# Reading a minibinder's interface with FliS

The target is FliS, a flagellar secretion chaperone from the Terrabacteria group: MAGGRTGGDDVTPTGYRAYQKVQVETASPYKWIPMLFREACISTEMAIEAIGRKDYPLANERLIKAQEILMELMGALDLRVEIAQNLHQLYAYIHGLLVEGNVKKDTAVLGQALGMLKELYETWSAAERSVQAGAATAGGGVSVAR

The starting design is a 76-residue minibinder: MRFLSRSERRRRRRKLEELADAATEAAARFVAYRREKKKSGKGNPEIDRKFKEALKYFFKRLRAFIELFMEVIYND

A model of the two together, with the target as the first chain:
Amino acid sequence: MAGGRTGGDDVTPTGYRAYQKVQVETASPYKWIPMLFREACISTEMAIEAIGRKDYPLANERLIKAQEILMELMGALDLRVEIAQNLHQLYAYIHGLLVEGNVKKDTAVLGQALGMLKELYETWSAAERSVQAGAATAGGGVSVAR
Amino acid sequence: MRFLSRSERRRRRRKLEELADAATEAAARFVAYRREKKKSGKGNPEIDRKFKEALKYFFKRLRAFIELFMEVIYND
């Protein structure tokens, strides 16, 4: 019964966008990506604090939420794109730290995960601000220099 | 703000490709040291240090790529 799936499916799905699979009304992935990382940061911080006072049920709840956020971010990636593969590798590592830190109640491991989540939040937030600042500068008409 | 000439646009795309390649190379080192970290089972200070350095380098390359990528997309 082993032997995995039969089917020989092609691994090249249609549609190319690192994060553009999300519903059209969401508008820009650049807005929701920083929001998700912020939520992951907050959840991880709450878990570290909860572990410090031995509230392990709360820590587990917060870390499961952080793990689900990482799975959402990874699931939204189009792995045919090289940069998306790089992001996936990083997100998967952070996800693993959240799992390990939760199992061991190890705040040093969770601190490593939190540091990386904060850097990703800062990276995407800075990129979002740069795009928004450019739009505000150019926003006045389509006739502005391209 | 000024128009980007054809040569300037080509230079930006080449730089973007270089940054993507650098991020991929950094990711490969990150994955390699992650694998070594798992294989040791215990905290090995030298492997841990090299892993942290590889991860820091990967973040640096990724940040540079994201910043230019967003500029290119916005100005395209």

Two binder helices cover a site that includes the target's hydrophobic Ile83, Leu87, Leu90, Leu120 and Trp124 and its polar Glu82, Asn86 and Glu119. All structures and binding changes here come from computation, not measurement. Each round mutates the incumbent, the best binder so far.

## The N-terminal loop

The binder's Phe3 has no lasting contact with FliS. If only mutations that improve binding are kept, does Phe3Trp qualify? It does: predicted binding goes up, and Trp3 joins the incumbent. The new ring finds no steady partner either, and the binder's Arg63 loses its hydrogen bond to the target's Thr123, so the contacts do not explain the gain.

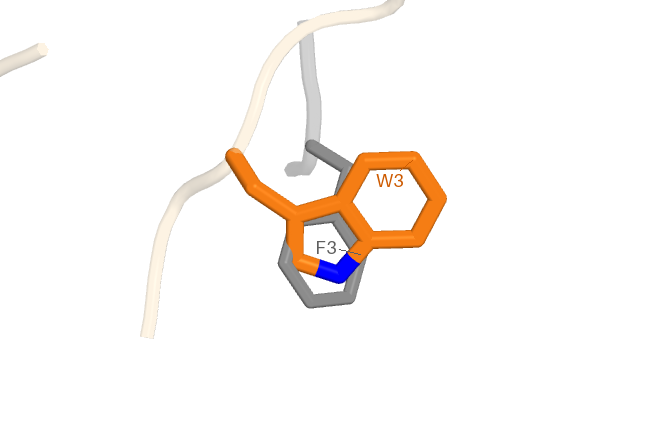
Phe3Trp, with the old side chain gray and the new one orange; target residues, blue in the close-ups, are too distant to appear here. Each close-up shows one of several predicted models, with close polar atoms joined by dashes; the discussion ignores those that don't recur across predictions.

## The face of helix 2 and its surroundings

Ala20, in binder helix 1, grazes the target's Ile83, while Ile66, in helix 2, rests on the target's Thr123 and Trp124. What do Ala20Trp and Ile66His together do to binding? They are predicted to impair it severely. The binder no longer settles reliably on FliS. Crowding at 20 or added polarity at 66 could be responsible.

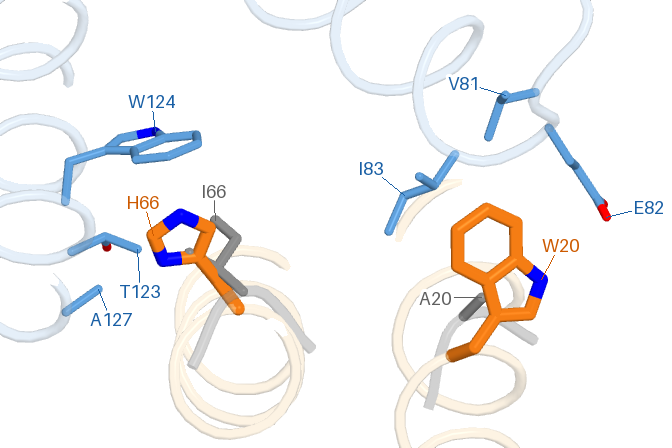
Ala20Trp and Ile66His, with target residues including Glu82, Ile83, Thr123 and Trp124.

The binder's Phe58 lies against the target's Asn86 and Leu90. Is the Phe58Val variant a stronger binder than the incumbent? No, it is predicted to be far weaker. Its placement is uncertain, and valine is probably too short to fill the ring's space.

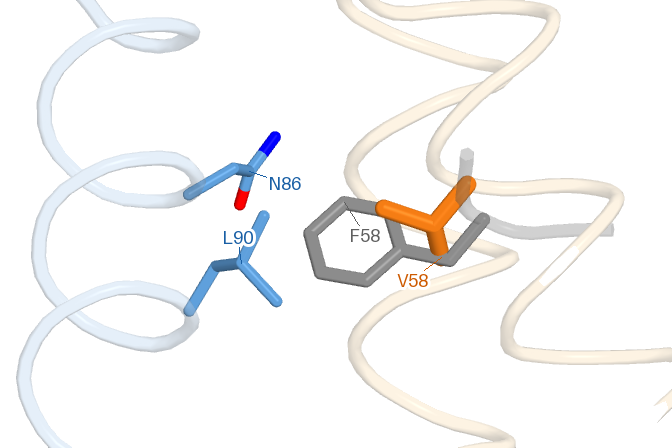
Phe58Val beside the target's Asn86 and Leu90.

The binder's Phe59 spans the target's Leu90, Met116, Glu119 and Leu120, and its Met70 meets the target's Tyr30, Trp124 and Ala127. Does Phe59Asn with Met70Ile earn a place? It does not; predicted binding falls steeply. No dependable arrangement emerges. A small polar amide seems ill suited to the largely greasy patch under 59, though the branched isoleucine may share the blame.

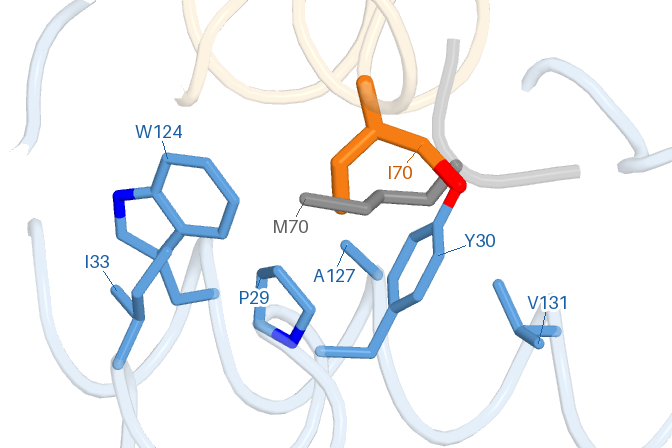
Met70Ile, with target residues including Tyr30, Trp124, Ala127 and Val131.

What is the effect of Phe58Leu, again replacing the binder's ring over the target's Asn86 and Leu90? It impairs predicted binding. Leucine still reaches Leu90 but lets go of Asn86, and the binder's Phe30 also loses Leu90. A flat ring apparently covers this surface better than a branched chain.

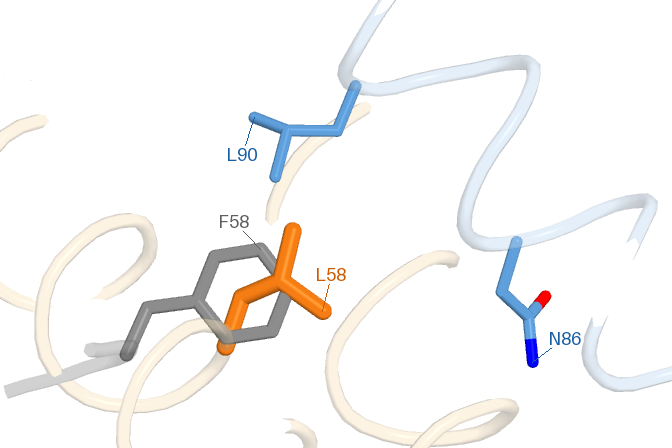
Phe58Leu next to the target's Asn86 and Leu90.

Does Phe58Met, at that same spot over the target's Asn86 and Leu90, make a stronger binder? No, a much weaker one is predicted. The complex cannot be modelled with confidence. Methionine is long and hydrophobic but flexible, which suggests that shape and rigidity matter here too.

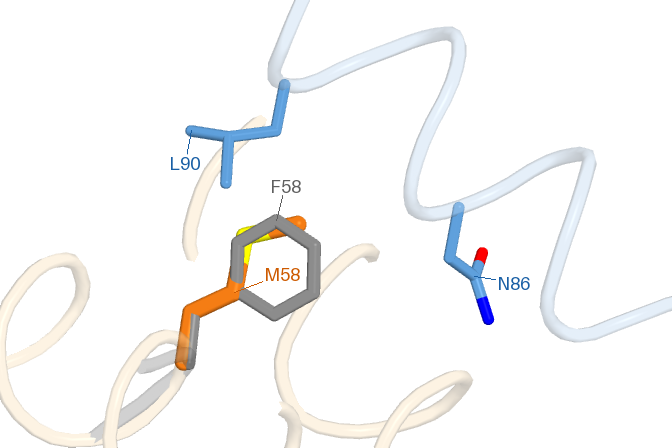
Phe58Met with the target's Asn86 and Leu90.

The binder's Ile66 sits on the target's Thr123 and Trp124. Is Ile66Val worth keeping? It is not; computed binding goes down. Valine touches the same residues, but the binder shifts. Being one carbon shorter, it may keep those contacts only at the expense of the fit elsewhere.

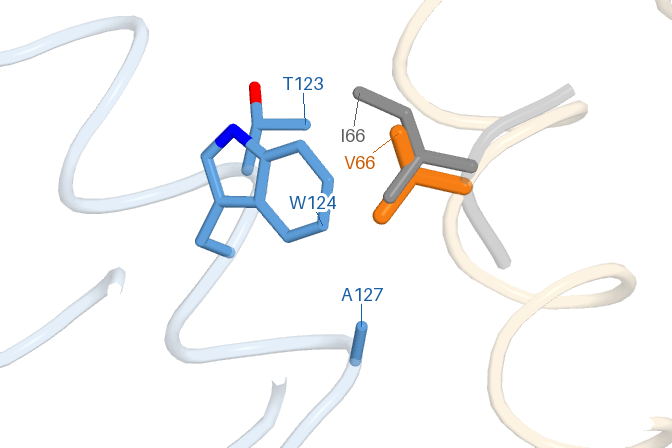
Ile66Val facing the target's Thr123, Trp124 and Ala127.

Near the end of helix 2, the binder's Tyr74 leans on the target's Tyr30 and Val131. How does Tyr74Phe affect binding? It is predicted to weaken it greatly. The binder's position becomes doubtful. Only a hydroxyl is removed, so that group probably matters, although the incumbent shows no hydrogen bond from it to FliS that would explain the loss.

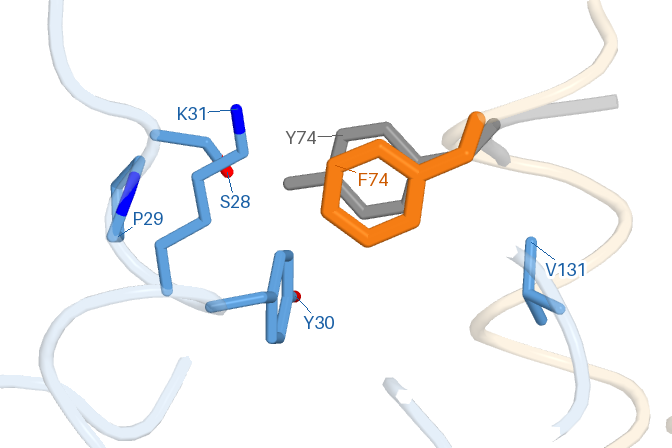
Tyr74Phe among the target's Ser28, Pro29, Tyr30, Lys31 and Val131.

## Around the target's Glu82, Asn86 and Thr123

In helix 1, the binder's Thr24 touches the target's Glu82 and hydrogen-bonds to its Asn86. Is the Thr24Leu variant stronger than the incumbent? No, it is far weaker in the prediction. It has no well-defined placement. Leucine cannot make that hydrogen bond, and it would probably cover polar groups without satisfying them.

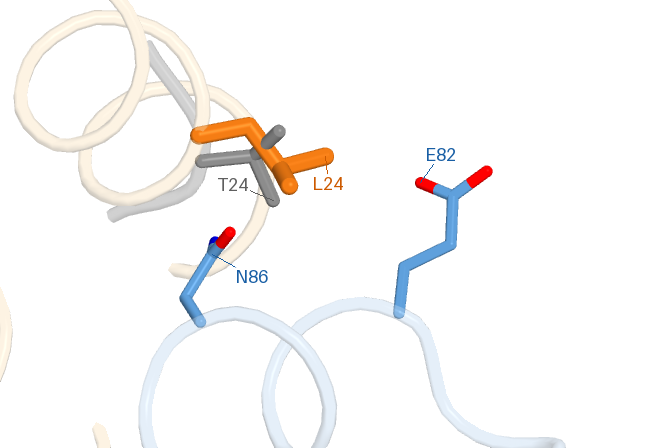
Thr24Leu beside the target's Glu82 and Asn86.

The binder's Phe58 covers the target's Asn86 and Leu90, and its Ile66 covers the target's Thr123 and Trp124. Do Phe58Arg and Ile66Ala make the cut together? They do not; predicted binding drops sharply. How the chains meet is left unclear. A charge beside Leu90 and a gap beside Trp124 are both plausible causes.

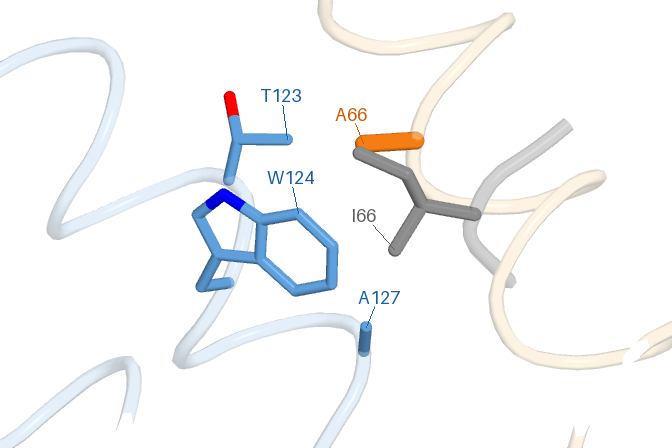
Ile66Ala with the target's Thr123, Trp124 and Ala127.

What does Ile66His do alone, in place of the binder's isoleucine on the target's Thr123 and Trp124? It severely impairs predicted binding. Again no trustworthy complex results, presumably because a flat, polar ring fits poorly where isoleucine sat. This mutation could account for the earlier loss with Ala20Trp, whose own effect remains unknown.

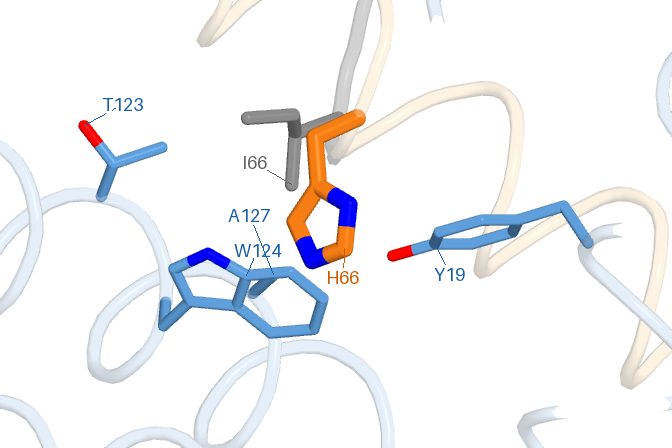
Ile66His near the target's Tyr19, Thr123, Trp124 and Ala127.

Does Thr24Asn, replacing the binder's threonine that touches the target's Glu82 and hydrogen-bonds to Asn86, give a stronger binder? Yes, far stronger by prediction, and Asn24 joins Trp3 in the incumbent. Asparagine hydrogen-bonds to the target's Glu82, Asn86 and Ile83 backbone, while nestling against Glu82 and Ile83. The binder's Phe69 and Val72 also gain contact with the target's Tyr16. Leucine is similar in size, so the likely advantage is the amide, which both donates and accepts hydrogen bonds.

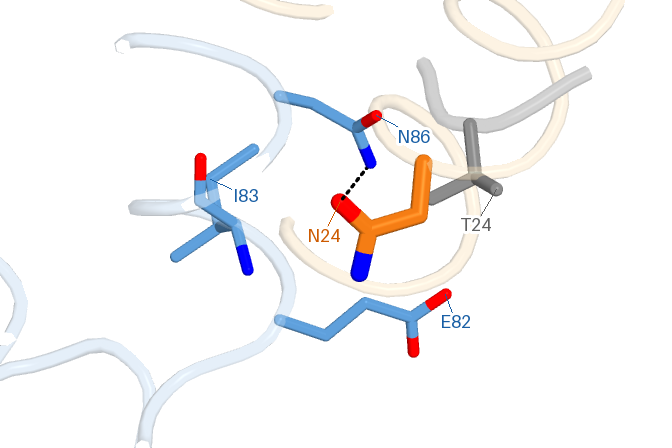
Thr24Asn with the target's Glu82, Ile83 and Asn86.

One helical turn along, the binder's Ala28 has no steady partner on FliS. Does Ala28Arg qualify as an improvement? It does not; predicted binding is essentially flat, and Ala28 stays. Arginine forms a salt bridge with the target's Glu82, while the binder's Ile73 loses the target's Tyr30. These may offset each other, or water may compete well for the charges.

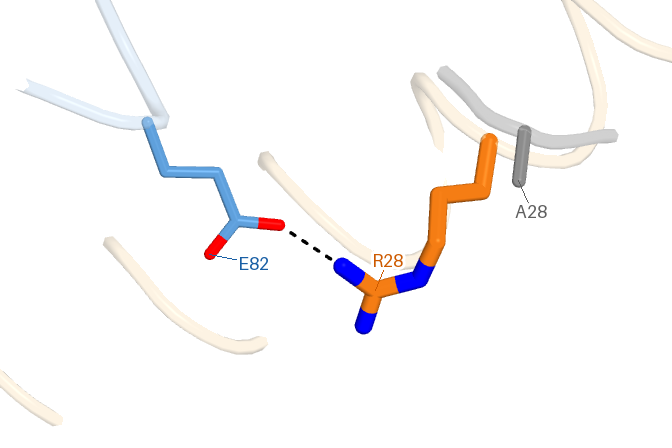
Ala28Arg and the target's Glu82.

## The patch around the target's Leu90

The binder's Phe59 lies across the target's Leu90, Met116, Glu119 and Leu120, and its Leu62 meets the target's Leu87. What do Phe59Tyr and Leu62Met do to binding? Together they greatly reduce it in the model. Tyrosine hydrogen-bonds to the backbone of Glu119 and Leu120 but gives up Leu90 and Met116. Methionine adds the target's Ile83 and Asn86, while binder residues 69, 70 and 73 each lose a partner. The new contacts seem not to repay the lost packing, though neither mutation is tested alone.

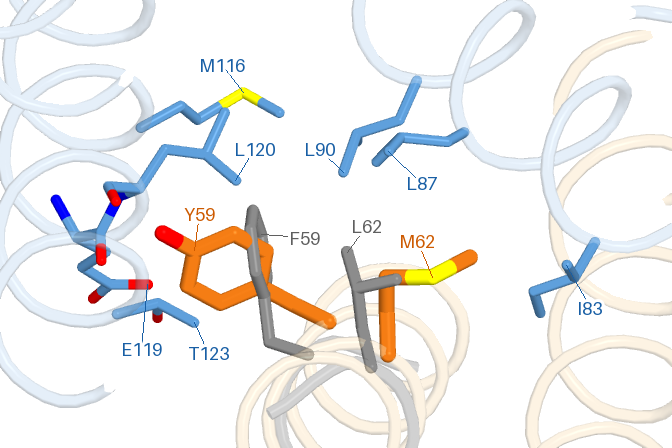
Phe59Tyr and Leu62Met, with target residues including Leu87, Leu90, Met116, Glu119 and Leu120.

The binder's Phe58 now touches the target's Leu90, which Phe59 shares along with the target's Met116, Glu119 and Leu120. Is a variant with Phe58Trp and Phe59Met stronger? No, it is predicted to be much weaker. Tryptophan reaches both Asn86 and Leu90 on FliS, but methionine keeps only Glu119 and Leu120, and the binder's Phe30 loses Leu90. Together they probably loosen the cluster around that leucine.

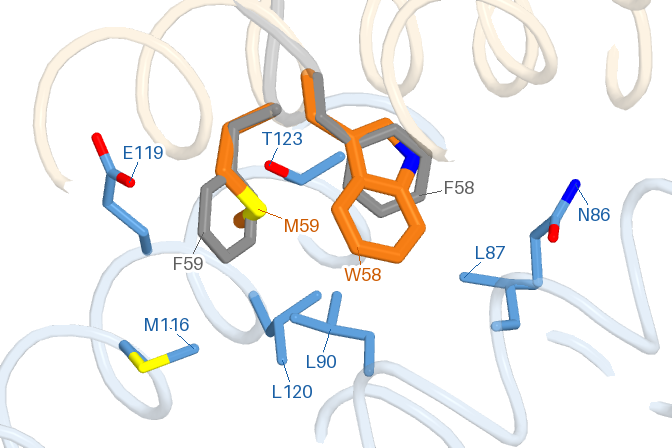
Phe58Trp and Phe59Met, with target residues including Asn86, Leu90, Met116 and Leu120.

The binder's Phe30, in helix 1, also rests on the target's Leu90, and its Leu62 on the target's Leu87. Should Phe30Tyr with Leu62Ala be kept? No, expected binding falls a long way. The new tyrosine holds Leu90 and hydrogen-bonds to its backbone, but alanine touches nothing steadily. The binder shifts, gaining the target's Ala126 while loosening at the target's Tyr16 and Thr123. A cavity at 62 is a plausible cause, though the hydroxyl may contribute.

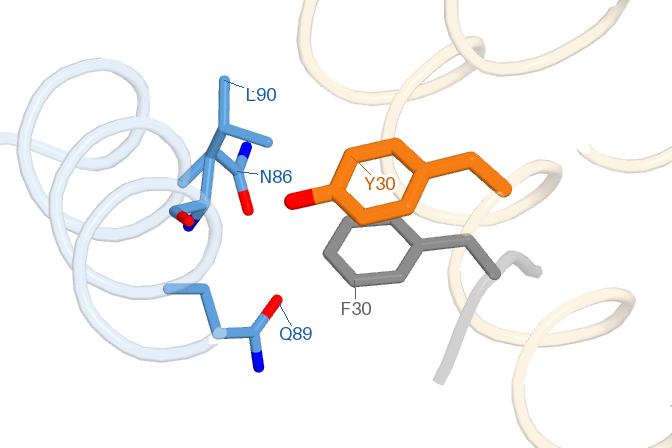
Phe30Tyr near the target's Asn86, Gln89 and Leu90.

With Asn24 in place and the binder's Phe58 on the target's Leu90, what does Phe58Val do now? It again impairs predicted binding severely. This time the binder can be placed, and valine only brushes Leu90. The binder's Asn24 loses its packing against the target's Ile83, and its Leu16 and Phe69 lose the target's Tyr16. The ring thus seems to help seat distant parts of the interface.

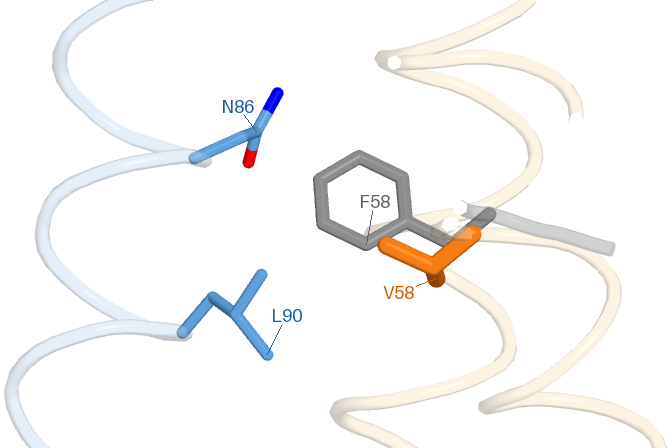
Phe58Val in the Asn24 design, beside the target's Asn86 and Leu90.

## The two ends of the site

The binder's Phe51 meets the target's Tyr93, and its Phe69 lies among the target's Tyr16, Tyr19 and Trp124. Do Phe51Tyr and Phe69Met make a stronger binder? No, the prediction is far weaker. Tyrosine adds a hydrogen bond to Tyr93, but methionine drops Tyr19. The binder shifts and trades several other contacts. Removing a ring from an aromatic cluster may be the cost, but the pair cannot be separated.

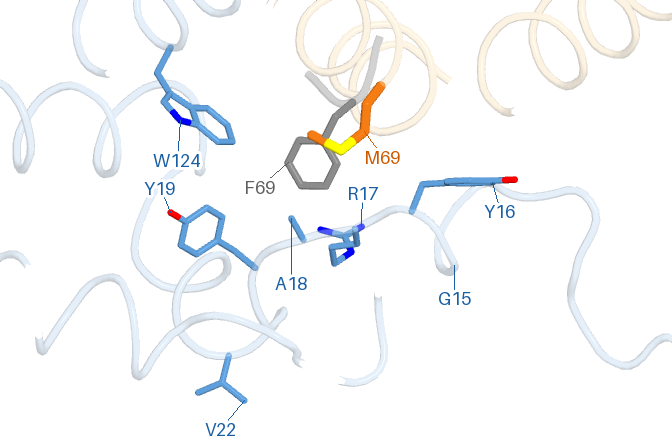
Phe69Met, with target residues including Tyr16, Tyr19 and Trp124.

The binder's Lys37, in helix 1, has no regular contact, while its Met70 touches the target's Tyr30, Trp124, Ala127, Glu128 and Val131. Do Lys37Arg and Met70Leu qualify? They do; predicted binding rises, and both are carried forward. Arginine just skims the target's Tyr93, and leucine keeps methionine's partners except Val131. The binder's Glu17 and Phe65 gain the target's Tyr16, and its Tyr74 trades the target's Ala135 for Pro29. The less flexible leucine may seat this end better, but neither mutation can be credited alone.

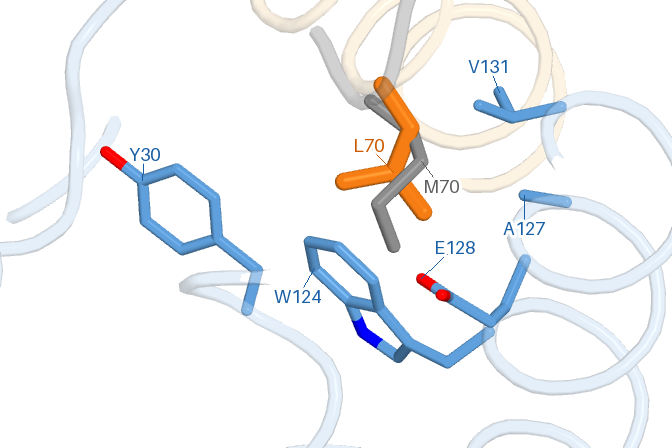
Met70Leu among the target's Tyr30, Trp124, Ala127, Glu128 and Val131.

## What FliS wants from a binder

The best design overall carries Phe3Trp, Thr24Asn, Lys37Arg and Met70Leu: MRWLSRSERRRRRRKLEELADAANEAAARFVAYRRERKKSGKGNPEIDRKFKEALKYFFKRLRAFIELFLEVIYND

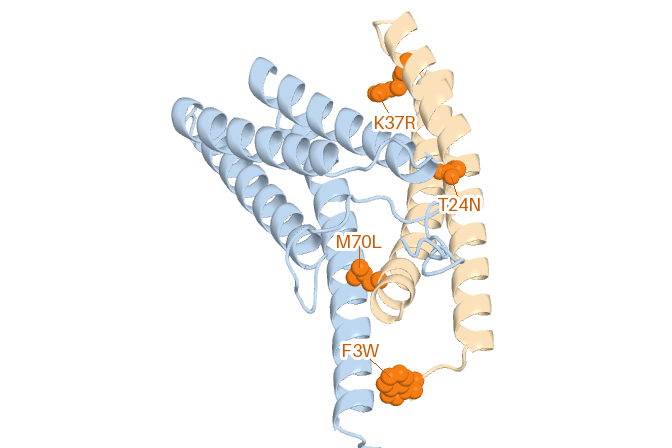
The final complex, with FliS pale blue, the binder pale orange and the side chains that differ from the start as orange spheres.

This design has a confidently modelled interface and is predicted to bind far better than the start.

The predictions favor a hydrophobic core with closely fitted shapes. Binder position 58 prefers phenylalanine against the target's Leu90, and position 66 prefers isoleucine against the target's Thr123 and Trp124. Paired mutations give weaker support for keeping the binder's Phe30 and Phe59 around the target's Leu90, Leu62 on its Leu87, Phe51 on its Tyr93 and Phe69 by its Trp124.

At the polar positions, the predictions favor asparagine at binder position 24, bonding to the target's Glu82, Asn86 and Ile83 backbone. They also favor tyrosine at 74, which in the final model hydrogen-bonds to the target's Glu128 and Tyr30 backbone. Leu70 and Arg37 are supported only as a pair, and the benefit of Trp3 is unexplained.

They disfavor smaller or more flexible side chains at binder position 58, valine or histidine at 66, leucine at 24 and loss of the hydroxyl at 74. An extra salt bridge or hydrogen bond brings no predicted gain in the variants that lose packing elsewhere.